Client: Which surface of the target, a bacterial CHP02436-containing protein, does this 66-residue minibinder cover?

The target is: MERIDKIEFAEIVKNRTKKFVVDNIRLFRDLPKTEEARIIGRQLLRSSSSVGANYRAACRARSKAEFGAKLSIVVEEADESVFWMEIMIEAEIMHAEKINPLMAEGTEILKIVSAARRTTMEK

The starting binder is: MTDFQLAMLVFIFVIEENPGKSEEEYKELAKELLENLFKQYGGDYDEEERKEILEDAYQMIENYFQ

The predicted pose of the binder on its target:
Amino acid sequence: MERIDKIEFAEIVKNRTKKFVVDNIRLFRDLPKTEEARIIGRQLLRSSSSVGANYRAACRARSKAEFGAKLSIVVEEADESVFWMEIMIEAEIMHAEKINPLMAEGTEILKIVSAARRTTMEK
Amino acid sequence: MTDFQLAMLVFIFVIEENPGKSEEEYKELAKELLENLFKQYGGDYDEEERKEILEDAYQMIENYFQ
Repeated sequence: MERIDKIEFAEIVKNRTKKFVVDNIRLFRDLPKTEEARIIGRQLLRSSSSVGANYRAACRARSKAEFGAKLSIVVEEADESVFWMEIMIEAEIMHAEKINPLMAEGTEILKIVSAARRTTMEK
Repeated sequence: MTDFQLAMLVFIFVIEENPGKSEEEYKELAKELLENLFKQYGGDYDEEERKEILEDAYQMIENYFQ
């Protein structure tokens, strides 16, 4: 029976945020070709890409302070990603059925990393 | 990897692999996972470090349910 080692474990966790980034790219391709959809879609691409990149950076941090700093960025960018998806629904840029699964994923990432960041601050 | 990172990875793993569990169930899963990692990893974690890592994972689980 195989146990997850520390290196393999980290890679499994990183794959979730990479999938989030890829799914947002796919969403971007499906957006209407209007100016407001393009502008808001580019904001979402930037913030979701930042979630993935900074999460991976947190996994490589060499100090608790660096780890906490990277987590804070992930929290902010995940929250911004959820905000842009909420805007897409509320402004009728994309219907909720298409957005909701991805927004739920972004919200869960936000919840997870917020809990970790809060724990870092309490130490 | 810092000790805090290990706690976070354990926390994330038990949440993601076991959706819909209670706070207490997640704490038990985290404890089991960490005990197995310490046995298999063979690291130089002393008893105090092992305790701190588990306590951090517990705190993350508690904060996740707030």

Consultant: A mostly helical face. The binder's first helix lies across target Phe9, Tyr55, Phe67 and Ile112, and its third follows the target from Glu108 to Lys123. No binder here has been made or tested; structures and outcomes alike are predictions.

Client: Call the best design so far the parent. Does mutating binder tyrosine 41 to glutamine undermine what the parent does well?

Consultant: No, it is predicted to build on it, so Gln41 is kept. In the second helix, tyrosine only grazes target Arg3, while glutamine brushes Arg3, Ile4 and Asp5. Such faint contacts hardly explain the gain.

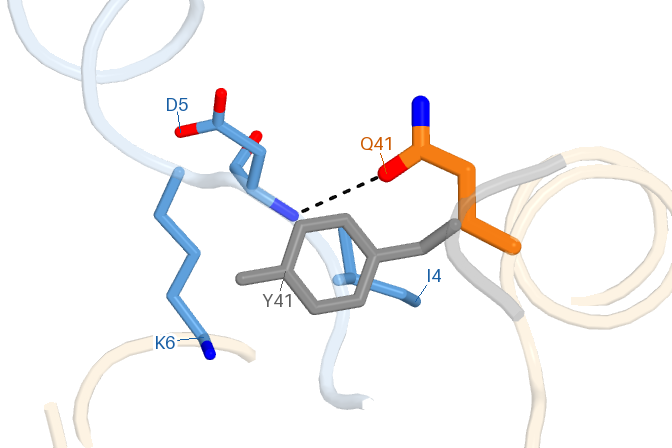
Tyrosine 41 to glutamine near target Ile4, Asp5 and Lys6, with the old side chain gray, the new one orange and target residues blue. These views use one predicted model apiece and draw its polar contacts as dashes; the text goes by what most predictions agree on, which may be fewer bonds.

Client: Up, down or flat: binding after phenylalanine 4 to tyrosine, glutamine 5 to glutamate, glutamate 16 to isoleucine and glycine 43 to aspartate?

Consultant: Down, in the prediction, so the parent stays. In the first helix, Glu5 loses glutamine's hydrogen bonds to the backbone of target Ala58 and Ala61. Position 4 trades target Thr119 and Thr120 for Lys64, position 16 still rests against target Arg16, and loop position 43 leaves target Glu2. No single mutation can be blamed.

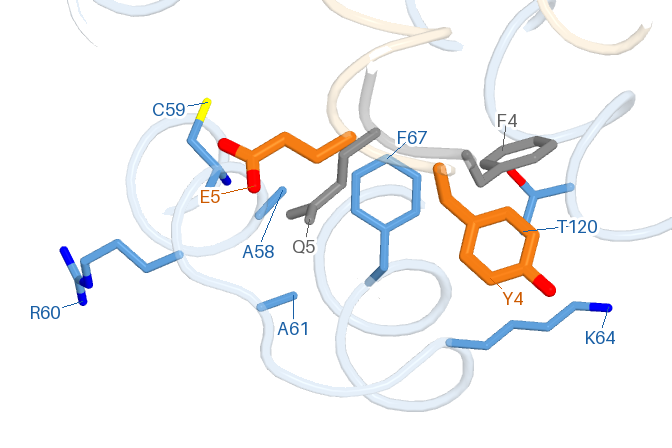
Phenylalanine 4 to tyrosine and glutamine 5 to glutamate, with target Ala58, Ala61, Lys64 and Phe67.

Client: True or false: a variant with glutamine 5 to glutamate and leucine 9 to methionine binds about as well as the parent?

Consultant: True, as modelled, and neither is kept. Glu5 again lacks the backbone bonds, since a carboxylate cannot donate hydrogen bonds. Met9 keeps target Phe9 and Ala10 but loses Lys6 and Val13. Binder Met8 gains target Tyr55, which may compensate.

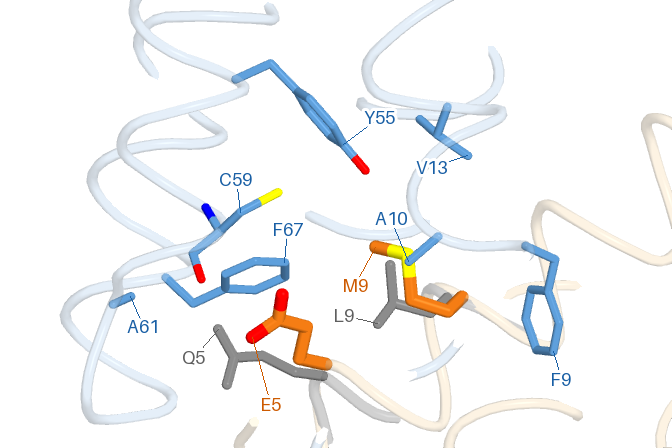
Leucine 9 to methionine and glutamine 5 to glutamate, with target Phe9, Ala10, Val13 and Cys59.

Client: Do tyrosine 45 to glutamine and glutamate 49 to aspartate leave binding better or worse?

Consultant: Worse, by prediction. The binder's loop residue Tyr45 lies against target Arg3 and Ile4, and its third-helix Glu49 forms a salt bridge with that arginine. Neither smaller replacement holds a contact, so either loss could matter.

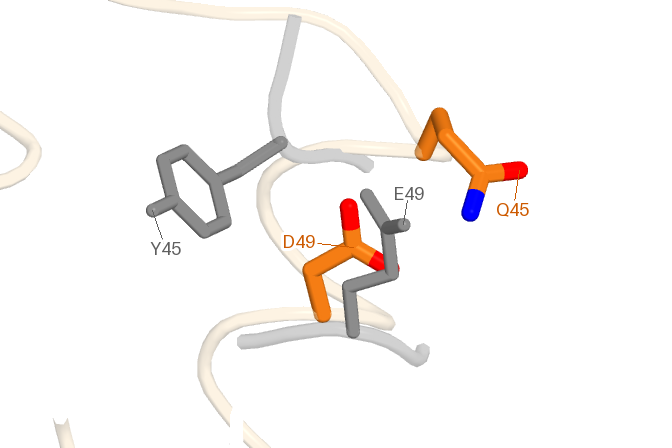
Tyrosine 45 to glutamine and glutamate 49 to aspartate, with the old binder laid onto the new pose.

Client: For tyrosine 64 to tryptophan, which way does binding move?

Consultant: Sharply downward, in the prediction. Tyr64, in the third helix, hydrogen-bonds to target Glu108 and nestles against Lys111 and Ile112. Tryptophan keeps the latter contacts and adds target Ala115, but loses Glu108. The site probably needs the hydroxyl, the smaller ring, or both.

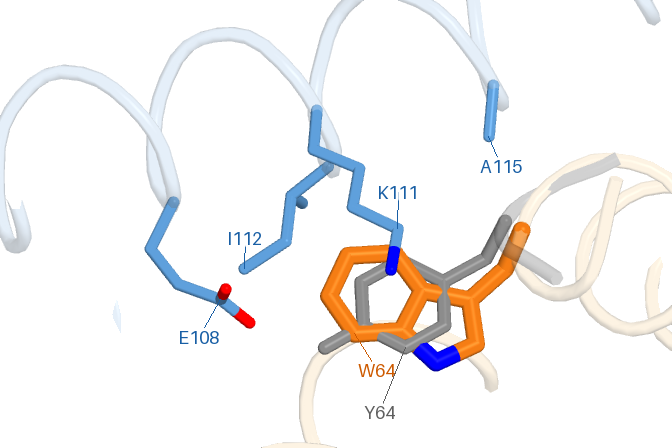
Tyrosine 64 to tryptophan, with target Glu108, Lys111, Ile112 and Ala115.

Client: Do phenylalanine 4 to tyrosine and glutamate 16 to threonine undermine the parent?

Consultant: No, they improve predicted binding, and both carry forward. Tyr4 stays against target Phe67 and Thr120, exchanges Thr119 for Lys123, and hydrogen-bonds to Lys64. Thr16 adds a hydrogen bond to target Arg16, where the parent's glutamate only packs. Either new hydroxyl could be responsible.

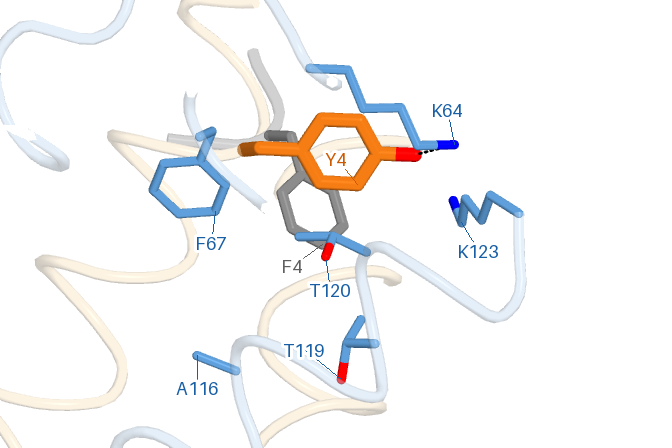
Phenylalanine 4 to tyrosine, with target Lys64, Phe67, Thr120 and Lys123.

Client: Up, down or flat after aspartate 44 to glutamate?

Consultant: Flat, as computed, so the parent stays. Loop residue Asp44 sits near the like charge of target Glu2, whereas the longer glutamate forms a salt bridge with target Lys6. That looks attractive, but surface salt bridges compete with water and often add little.

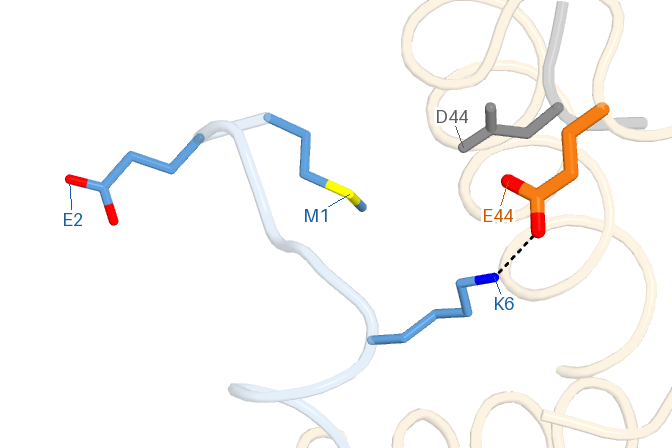
Aspartate 44 to glutamate, with target Met1, Glu2 and Lys6.

Client: True or false: methionine 8 to asparagine, phenylalanine 11 to tyrosine, aspartate 44 to glutamate and glutamine 59 to glutamate together leave binding about equal?

Consultant: False; predicted binding is worse. Met8, in the first helix, fits among target Tyr55, Phe67, Leu71 and Ala116. Asparagine hydrogen-bonds to that tyrosine but loses the leucine and alanine. Tyr11 bonds to the backbone of target Ile112, Glu44 pairs with target Lys6, and Glu59 pairs with target Lys123 while approaching Glu122's like charge. A polar residue in a greasy site is a plausible cause, though it is not isolated.

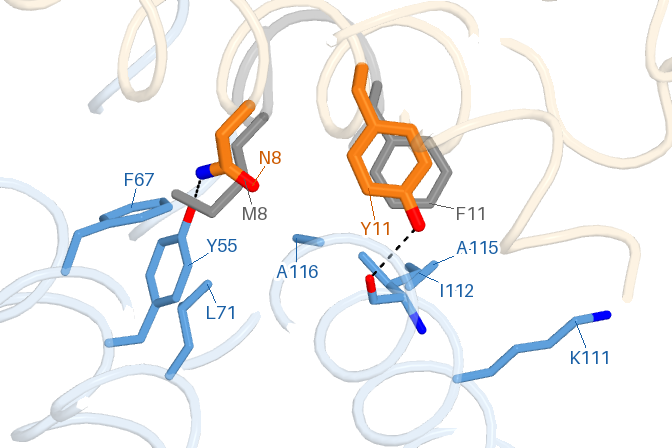
Methionine 8 to asparagine and phenylalanine 11 to tyrosine, with target Tyr55, Phe67, Leu71 and Ile112.

Client: Better or worse with aspartate 56 to threonine and asparagine 63 to aspartate?

Consultant: Neither; modelled binding looks about equal, and the parent stays. In the third helix, position 56 gives up its salt bridge to target Lys123. Position 63 gains one with target Arg118, but now faces Glu122 with a like charge instead of a hydrogen bond.

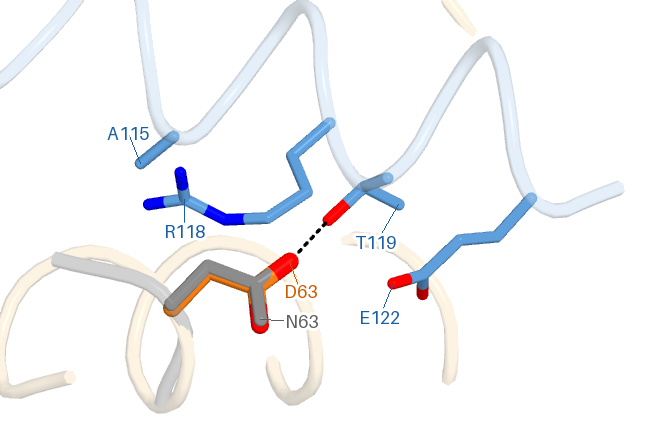
Asparagine 63 to aspartate, with target Ala115, Arg118, Thr119 and Glu122.

Client: And the direction for asparagine 63 to aspartate alone?

Consultant: Downward: predicted binding deteriorates. The neutral amide hydrogen-bonds to target Arg118, Thr119 and Glu122. Aspartate bridges to that arginine but loses a backbone hydrogen bond with it, as binder Met60 does with target Thr119. Those backbone bonds survive in the previous variant, which may explain why the charge beside target Glu122 is tolerated there.

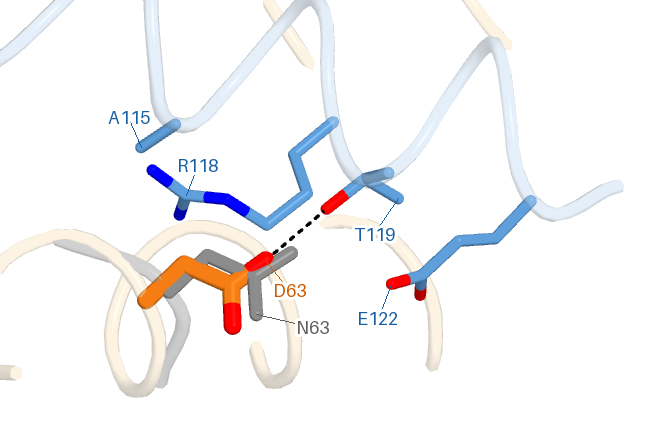
Asparagine 63 to aspartate, shown among target Ala115, Arg118, Thr119 and Glu122.

Client: Does threonine 16 to aspartate undermine what the parent does well?

Consultant: Yes, the prediction says it does. Both residues lie against target Arg16, with threonine's hydrogen bond giving way to a salt bridge. Perhaps the carboxylate costs more to strip of water than the pairing returns.

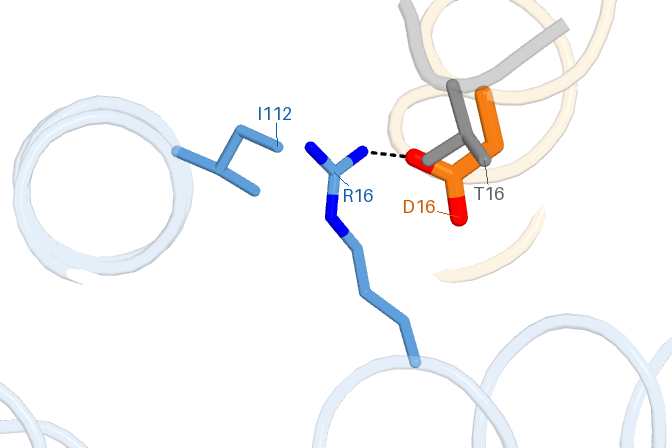
Threonine 16 to aspartate, with target Arg16 and Ile112.

Client: Up, down or flat after aspartate 44 to threonine and glutamine 66 to phenylalanine?

Consultant: Flat, by prediction, and neither is kept. Thr44 removes the like charge near target Glu2, while Phe66, at the binder's end, loses glutamine's hydrogen bond to target Arg118. Neither newcomer settles against the target; the effects may be small or may cancel.

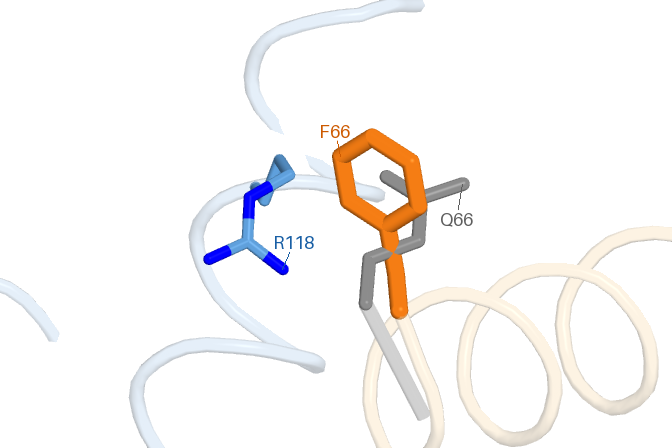
Glutamine 66 to phenylalanine, with target Arg118.

Client: True or false: the aspartate 44 to leucine variant and the parent bind about equally?

Consultant: False; the variant is predicted to bind worse. Like threonine, leucine removes the charge near target Glu2 and finds no lasting partner, so the contacts don't explain the difference. A greasy side chain may simply suit this loop poorly.

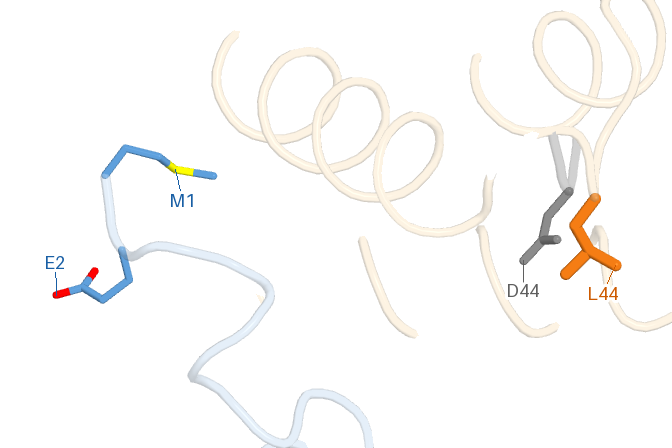
Aspartate 44 to leucine, with target Met1 and Glu2.

Client: Tell me whether leucine 9 to glycine leaves binding better or worse.

Consultant: Better, as predicted, and this becomes the parent. Leucine presses against target Phe9, Ala10 and Val13, whereas glycine only skims Phe9 and Val13. Binder Tyr4 also loses its hydrogen bond to target Lys64 and its contact with Thr120. Lost contacts don't explain a gain, and glycine usually destabilizes helices. Possibly removing bulk lets the first helix seat more comfortably.

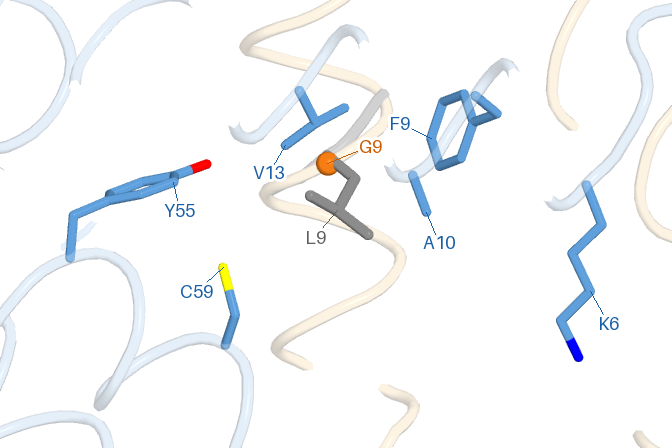
Leucine 9 to glycine, with target Phe9, Ala10 and Val13.

Client: Which direction does binding take with phenylalanine 11 to tyrosine?

Consultant: No change is predicted, so Phe11 stays. Both rings rest on target Ile112; tyrosine adds a hydrogen bond to its backbone but loses target Ala115. The shared aromatic ring seems to be what counts.

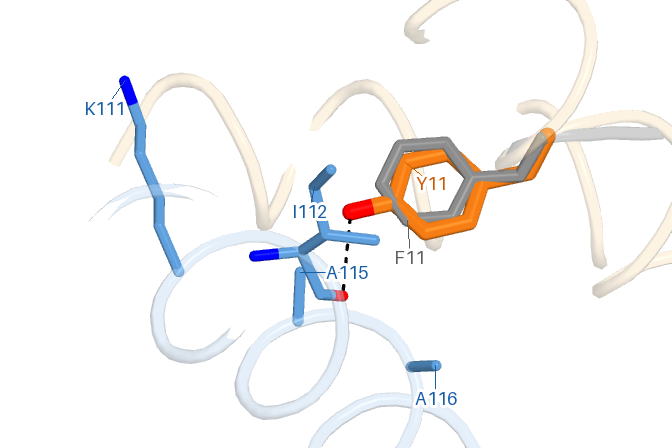
Phenylalanine 11 to tyrosine, with target Lys111, Ile112, Ala115 and Ala116.

Client: Do glutamine 5 to phenylalanine, phenylalanine 13 to tyrosine, glutamate 32 to methionine and asparagine 36 to glutamine undermine the parent?

Consultant: No, the variant keeps pace in the prediction, but isn't adopted. Phe5 retains contact with target Cys59 while losing Phe67 and glutamine's backbone bonds. Tyr13 covers target Phe9 and Ile12 as phenylalanine does. In the binder's second helix, Met32 and Gln36 have no stable target partner, and their predecessors offer little to lose.

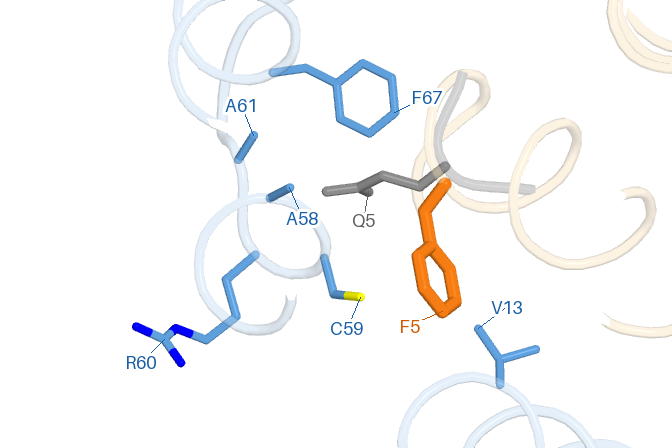
Glutamine 5 to phenylalanine, with target Ala58, Cys59, Ala61 and Phe67.

Client: Up, down or flat after asparagine 36 to glutamate, glutamine 41 to tyrosine, aspartate 44 to glutamate and aspartate 46 to serine?

Consultant: Up, as computed, and all carry forward. Asn36 merely brushes target Glu2, whereas Glu36 lies against target Arg3 and forms a salt bridge. The restored Tyr41 contacts target Lys6, as glutamine does, and loop positions 44 and 46 have no firm contact before or after. Binder Tyr4 also gains target Ser63. The salt bridge is a tempting explanation, but no variant isolates it.

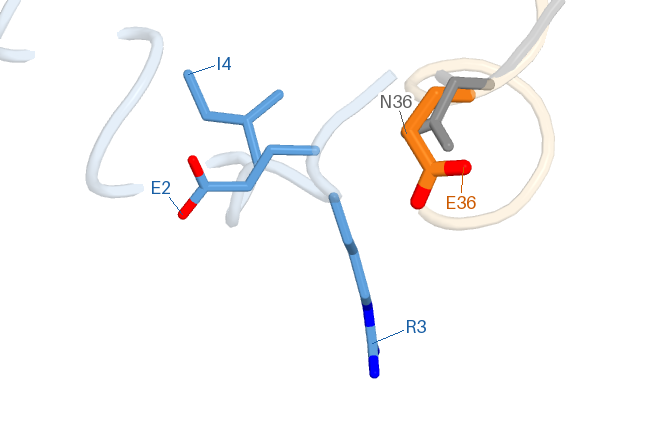
Asparagine 36 to glutamate, with target Glu2, Arg3 and Ile4.

Client: True or false: leucine 37 to serine leaves binding about equal?

Consultant: False; it is expected to bind worse, so Leu37 stays. From the second helix, leucine helps surround target Phe9. Small, polar serine loses that contact, probably leaving a gap in the hydrophobic cluster.

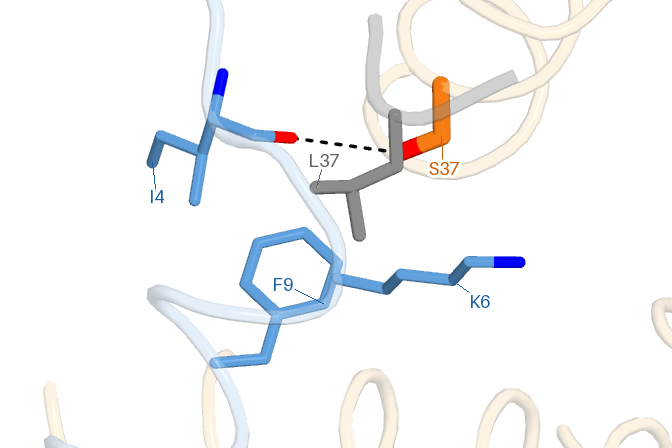
Leucine 37 to serine, with target Ile4, Lys6 and Phe9.

Client: Which design comes out best overall?

Consultant: The current parent, predicted to bind far better than the start, with a confidently modelled interface. It carries Tyr4, Gly9, Thr16, Glu36, Glu44 and Ser46, with position 41 back to tyrosine.

Its sequence is: MTDYQLAMGVFIFVITENPGKSEEEYKELAKELLEELFKQYGGEYSEEERKEILEDAYQMIENYFQ

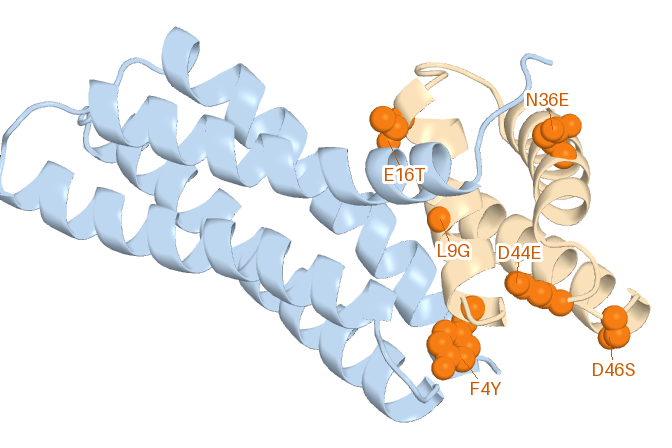
The whole final complex, with the target pale blue, the binder pale orange and side chains that differ from the start as orange spheres.

Client: So what does this target want from a binder?

Consultant: The predictions favor a hydrophobic center. Binder Met8 sits among target Tyr55, Phe67 and Leu71, an aromatic ring at 11 covers target Ile112, and another at 13 joins Leu37 around target Phe9. At binder position 9, they prefer glycine to leucine.

Around that center they favor neutral hydrogen-bonding side chains: above all Tyr64 for target Glu108, then Asn63 for target Thr119 and Thr16 for target Arg16. Tyr4 on target Phe67 and Glu36 beside target Arg3 belong to improved variants, though only in company. Binder position 5 tolerates replacement in some combinations.

They argue against tryptophan at binder position 64, serine at 37, leucine at 44, a lone change to aspartate at 16 or 63, shrinking Tyr45 and Glu49 together, and possibly a small polar residue at 8. On this surface, a new salt bridge alone is no reason to expect tighter binding.